Student: The target is a TonB C-terminal domain-containing protein from Xanthomonadaceae, and the binder is a 65-residue minibinder.

Target sequence: MKRVLCDGLALLFCMVSLQAYAEEAELTSRRDHSLNANRDLPITCKQGDLERVPGRTLGQVFGDAWPVQPEPPSPQAHEAARVLAVQSNPALTRGLPPQPGLVVAAVLVDSTGKALDVVPVCATDEGYDVVTKRLLMRARYRPATVNAQPITSVAMVVSRYRNAMFQGNGER

Starting binder: MEKKRYNVKVKKLPKEYVVNVIVLVIDGDAVPVEVYGDKYIKTRKELDEFLDRIKSQDGEVIIEE

Backbone model:
């Protein structure tokens, strides 16, 4: 009798824990990867997106190319890497699918602001990954910092393909 | 506050201009990059009018010809 009751409670506790964990997940695109704790979180895409690296963390994706960072001495003593400039080029949309699309990419940015690698992690549709990688490998970045020291870290970039010409004015 | 950077490339062809625009939208640590399709413009006057519309936007404008 007692053994059966204990086994039933253990199963219920495990089920509750799984449910609570799933509801707290934050989108990977919104995380600050200058913080070590975020390297090993599950990659979380928007519901309905294609998962491009299922079952892996960004720490696993980049491996030894992304060293563990110093811990910041205070909450204000770190900055994430981010994209500063992307080269515009005619024919960037050649060969893309006809519908609008979106790719979330993780970009490994070295301490000088150069892209070392671009990994698409979420996408709304097939067919955008190659252009996204090409575009973001050539972009210019601000490196992440901890205690004002530039470090190798991940910039999160969301590439939206509008499949429309820019109108130049607000009303669209 | 949202900031924008307009990256505009103009390529001159024998009979027209080809213009491509990429917009960076600064929104926290994840920066949306908006990629538009190519625009074909026949005359310099039409091109200058289009570039003026972009320049009237709030944000930084970088034009390469």

Where does the binder sit?

Tutor: It lies along exposed target strands and the loops that follow them, pairing one of its own strands with the target's. All the structures and binding effects here come from computation rather than measurement.

Student: What happens on changing binder valine 35 to serine and aspartate 38 to proline?

Tutor: That mutant scores far below the start. Val35 originally rests against target Leu92 and Tyr161 and pairs its backbone with Arg160 and Arg162, while binder Asp38 hydrogen-bonds to the backbone of target Ala91. The mutant cannot be placed reliably. Lost hydrophobic packing or a stiffened loop could be responsible, and the starting design stays.

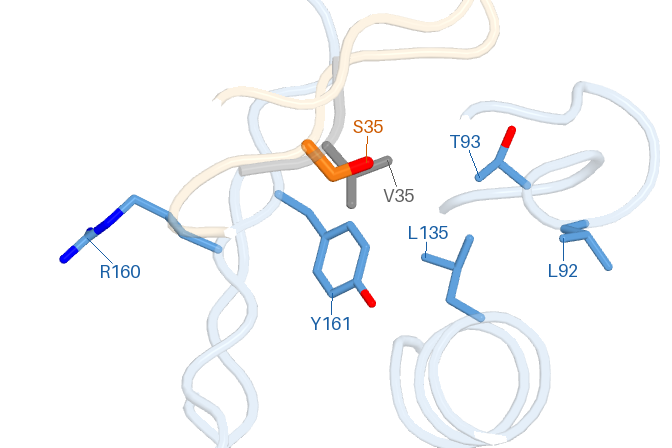
Binder valine 35 to serine, with the old side chain gray, the new one orange, and target residues including Leu92 and Tyr161 blue. Dashes in these pictures mark polar contacts in a single prediction; the text counts only contacts that most of the models share.

Student: And binder leucine 24 to isoleucine?

Tutor: It is predicted to be neutral, so leucine stays. Both side chains touch target Ala85 and Val86, suggesting that this patch accepts either shape of medium-sized hydrophobic residue.

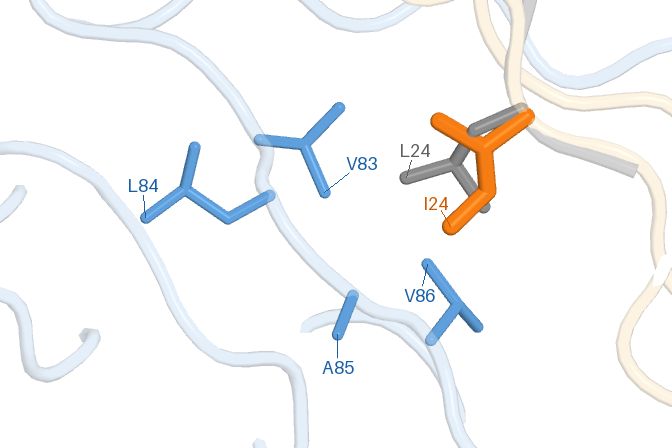
Binder leucine 24 to isoleucine, beside target Ala85 and Val86.

Student: What about binder aspartate 38 to asparagine?

Tutor: This is predicted to be beneficial and becomes the best design so far. Asn38 keeps the contact with target Pro90 and trades the Ala91 hydrogen bond for bonds to the Pro90 backbone and Thr93. Binder Asn20 also gains a bond to that threonine. An amide can donate hydrogen bonds as well as accept them, which probably suits this spot better than a carboxylate.

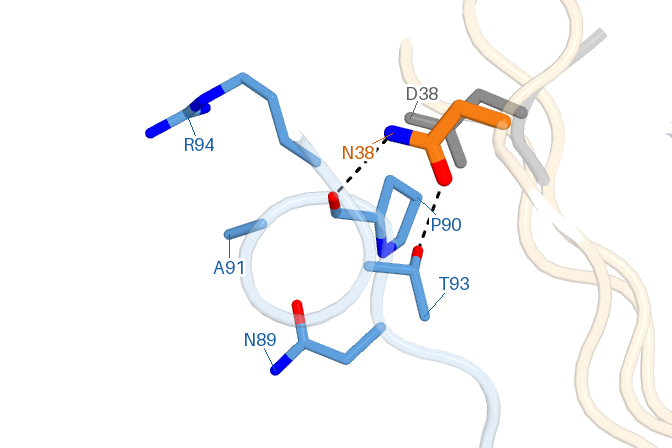
Binder aspartate 38 to asparagine, near target Pro90, Ala91 and Thr93.

Student: How does binder asparagine 20 to tyrosine fare?

Tutor: The mutant is predicted to bind more weakly and is set aside. Tyr20 retains the backbone bond to target Ser88 and the contact with Pro90, but loses the side-chain bonds to Ser88 and Thr93. The ring likely holds its hydroxyl too far out to replace the short amide.

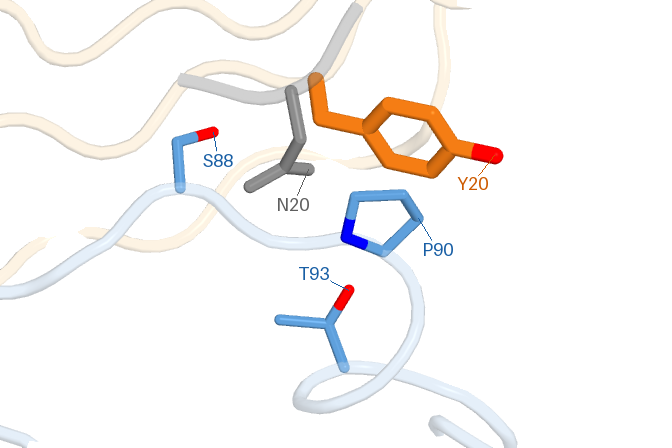
Binder asparagine 20 to tyrosine, with target Ser88, Pro90 and Thr93.

Student: And binder isoleucine 22 to glycine?

Tutor: That is predicted to be strongly deleterious, so isoleucine remains. Ile22 nestles among target Val86, Ser88 and Leu135, whereas glycine only grazes Ser88. Removing the side chain probably leaves a cavity and may loosen the binder's strand.

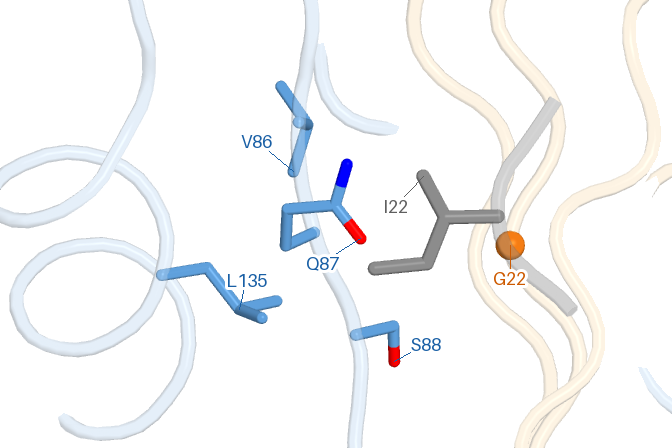
Binder isoleucine 22 to glycine, facing target Val86, Ser88 and Leu135.

Student: What does binder valine 35 to aspartate do?

Tutor: It scores far below the best design so far and is dropped. In that design Val35 contacts target Leu135 and Tyr161; with aspartate, no dependable arrangement emerges. Burying a charge there would be costly, and a need for a nonpolar side chain would also fit the earlier serine mutant.

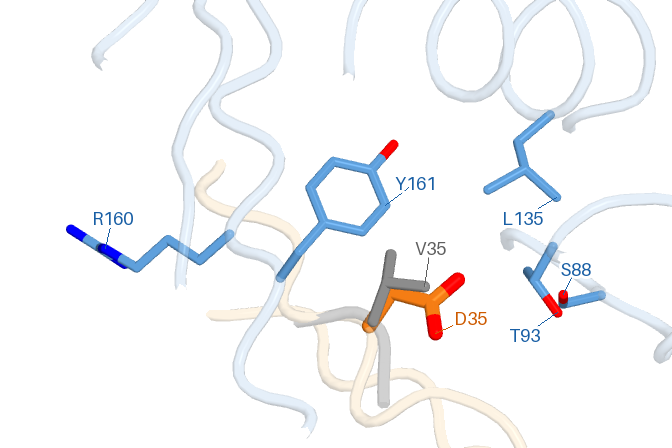
Binder valine 35 to aspartate, near target Leu135, Arg160 and Tyr161.

Student: What about binder lysine 11 to tyrosine with valine 33 to alanine?

Tutor: The pair is predicted to bind much more weakly, and neither is kept. Tyr11 touches target Pro90, as lysine does. Binder Ala33 preserves the backbone pairing with target Val158 and Arg160 but no longer reaches Val86 or Val157. That lost packing is a plausible cause, though neither substitution is tested alone.

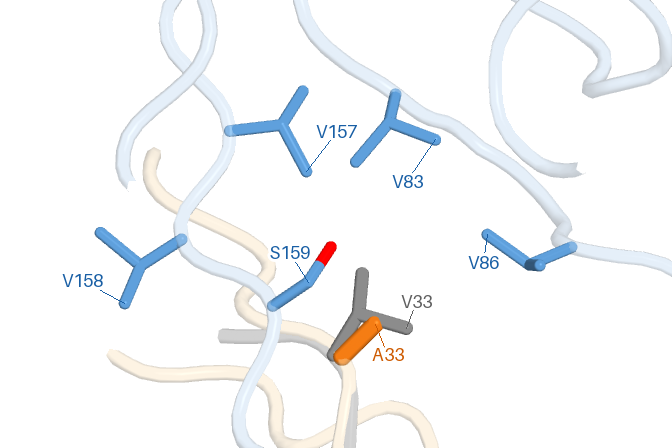
Binder valine 33 to alanine, with target Val86, Val157 and Val158.

Student: And binder asparagine 38 to tyrosine?

Tutor: This substitution is predicted to be highly deleterious, so asparagine stays. Tyrosine leans against target Arg94 and gives up the hydrogen bonds to Pro90 and Thr93. The position seems to favor a compact hydrogen-bonding group.

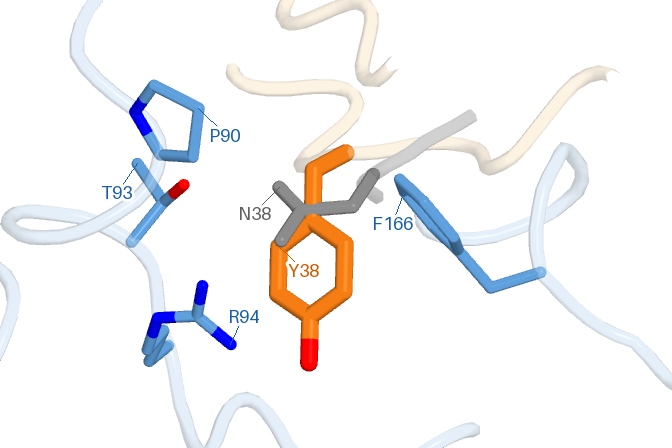
Binder asparagine 38 to tyrosine, near target Pro90, Thr93 and Arg94.

Student: How about binder leucine 24 to lysine?

Tutor: It scores below the best design so far and is discarded. The side chain shifts from target Ala85 and Val86 to Val83 and Leu84, and binder Val31 and Val33 lose some packing. A charged residue probably suits this nonpolar patch less well than leucine or isoleucine.

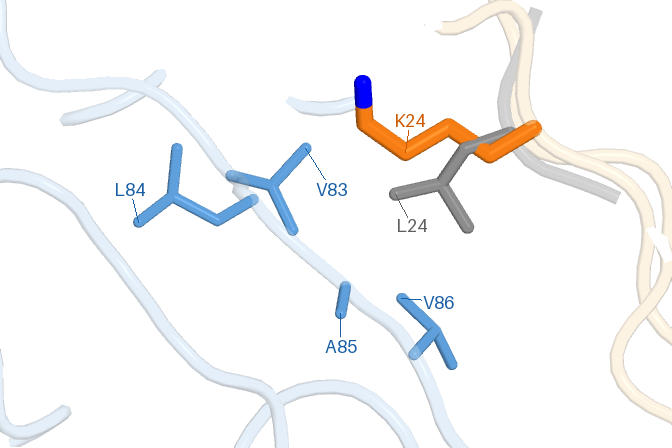
Binder leucine 24 to lysine, along target Val83 through Val86.

Student: What happens with binder lysine 11 to valine plus glycine 37 to serine?

Tutor: The mutant is predicted to bind more tightly, and both substitutions carry forward. Position 11 still touches target Pro90. Where binder Gly37 only brushes target Arg162 and Ala164, serine forms backbone bonds with Arg162 and Asn163, plus a side-chain bond to Asn163. Extending the strand pairing may explain the gain, but the valine could also contribute.

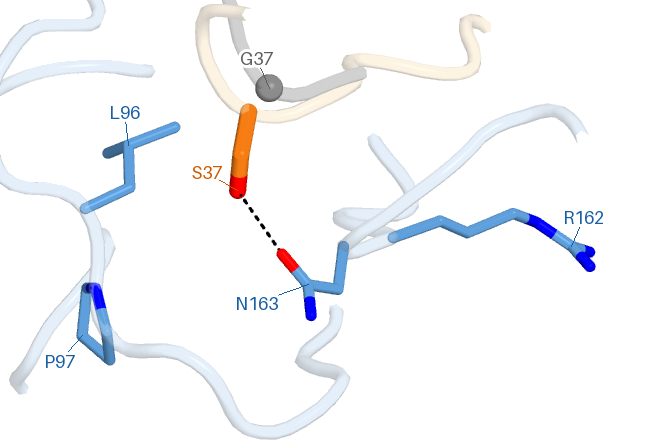
Binder glycine 37 to serine, beside target Arg162 and Asn163.

Student: And binder tyrosine 6 to glutamine?

Tutor: Much weaker binding is predicted, so tyrosine is retained. Tyr6 lies against target Met165, while the glutamine mutant has no trustworthy placement. The ring may support that contact, the binder's own fold, or both.

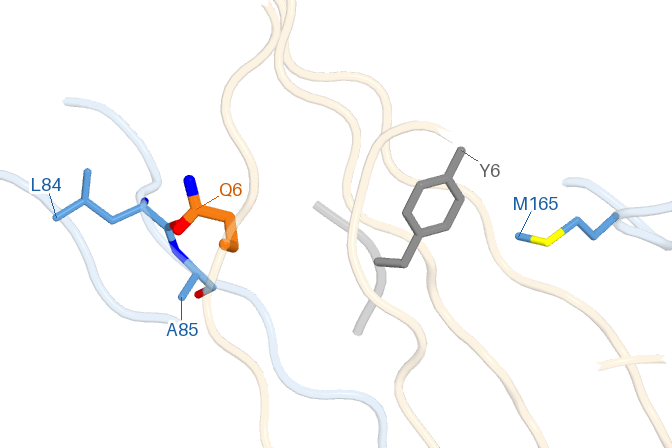
Binder tyrosine 6 to glutamine, laid onto the earlier design's pose, with target Leu84, Ala85 and Met165.

Student: What does binder proline 32 to asparagine do?

Tutor: It scores above the best design so far and takes its place. Proline rests on target Arg160, whereas asparagine only skims Val158 and Arg160, so its own contacts don't explain the gain. Elsewhere, binder Asp29 gains a salt bridge to target Arg82, and binder Val33 shifts from target Val157 to Ser159. Removing proline may let the strand settle differently.

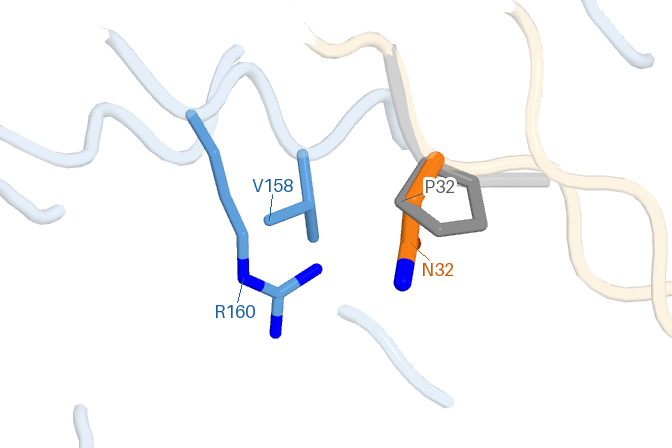
Binder proline 32 to asparagine, near target Val158 and Arg160.

Student: What about binder valine 21 to serine with leucine 24 to tryptophan?

Tutor: Together they are predicted to be strongly deleterious and are left behind. Position 21 still touches target Met165. Binder Trp24 contacts target Leu84 and Ala85, losing Val86, and the salt bridge to Arg82 disappears. The ring may be too bulky, or serine may weaken the strand; this pair can't distinguish the two.

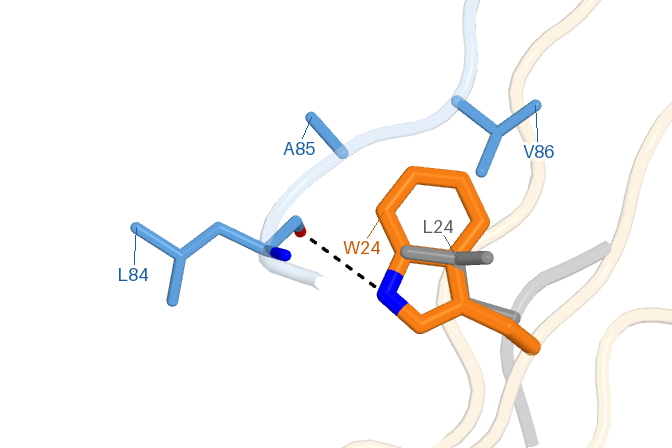
Binder leucine 24 to tryptophan, with target Leu84, Ala85 and Val86.

Student: And binder tyrosine 36 to glutamine?

Tutor: That mutant is predicted to bind more weakly and isn't kept. Tyrosine spans target Arg162, Ala164 and Met165. Glutamine retains only Met165, adding a hydrogen bond to its backbone, which apparently doesn't make up for the ring's broad surface.

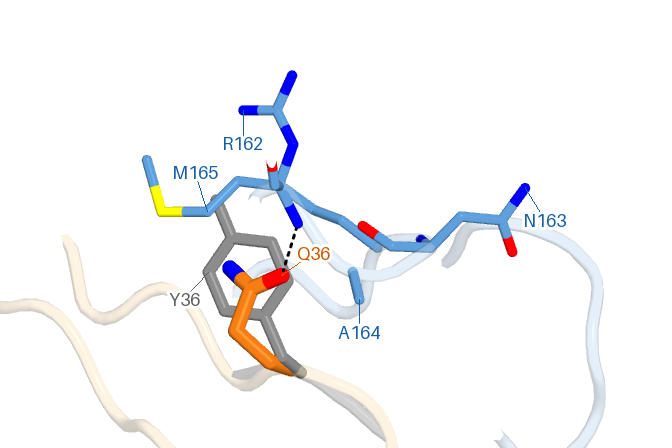
Binder tyrosine 36 to glutamine, beside target Arg162, Ala164 and Met165.

Student: How do binder valine 18 to alanine and arginine 53 to glutamine fare?

Tutor: The combination is predicted to be neutral and is not adopted. Position 18 keeps its contact with target Pro90, and position 53 with target Phe166. Shorter side chains appear sufficient, at least together.

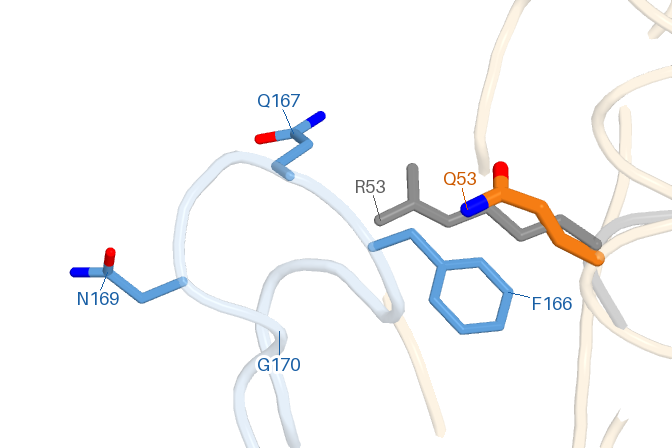
Binder arginine 53 to glutamine, near target Phe166 and Gln167.

Student: What about binder tyrosine 36 to phenylalanine?

Tutor: It scores about level with the best design so far, so tyrosine stays. Phenylalanine covers the same target residues, Arg162, Ala164 and Met165. Taken with the glutamine mutant, this suggests that the ring matters and the hydroxyl is dispensable.

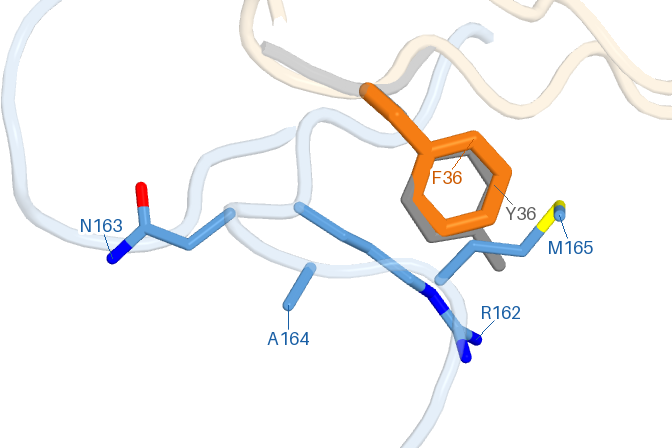
Binder tyrosine 36 to phenylalanine, beside target Arg162, Ala164 and Met165.

Student: Which design is best overall?

Tutor: The one combining lysine 11 to valine, proline 32 to asparagine, glycine 37 to serine and aspartate 38 to asparagine. It scores far above the start, and its interface is predicted with confidence.

Its sequence: MEKKRYNVKVVKLPKEYVVNVIVLVIDGDAVNVEVYSNKYIKTRKELDEFLDRIKSQDGEVIIEE

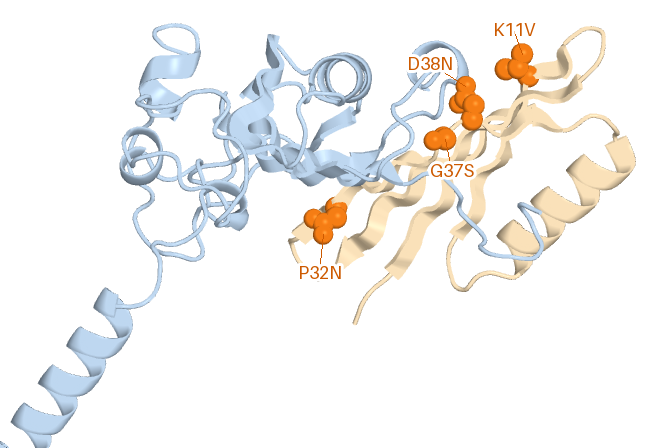
The whole final complex, with the target pale blue, the binder pale orange, and side chains that differ from the start as orange spheres.

Student: So what does this target want from a binder?

Tutor: The predictions favor a binder strand paired with the backbone from target Val158 to Asn163, supported by hydrophobic side chains. Binder Ile22, Val33, Val35 and a leucine or isoleucine at 24 cover the surface around target Val86, Leu135 and Tyr161. Aromatic rings at binder positions 6 and 36 are favored beside target Met165.

Near target Pro90 and Thr93, they favor short amides at binder positions 20 and 38. They also prefer asparagine to proline at 32, and serine at 37 together with valine at 11.

They argue against charge at binder positions 24 and 35, stripping the side chain from 22, tyrosine at 20 or 38, and trading the rings at 6 and 36 for glutamine.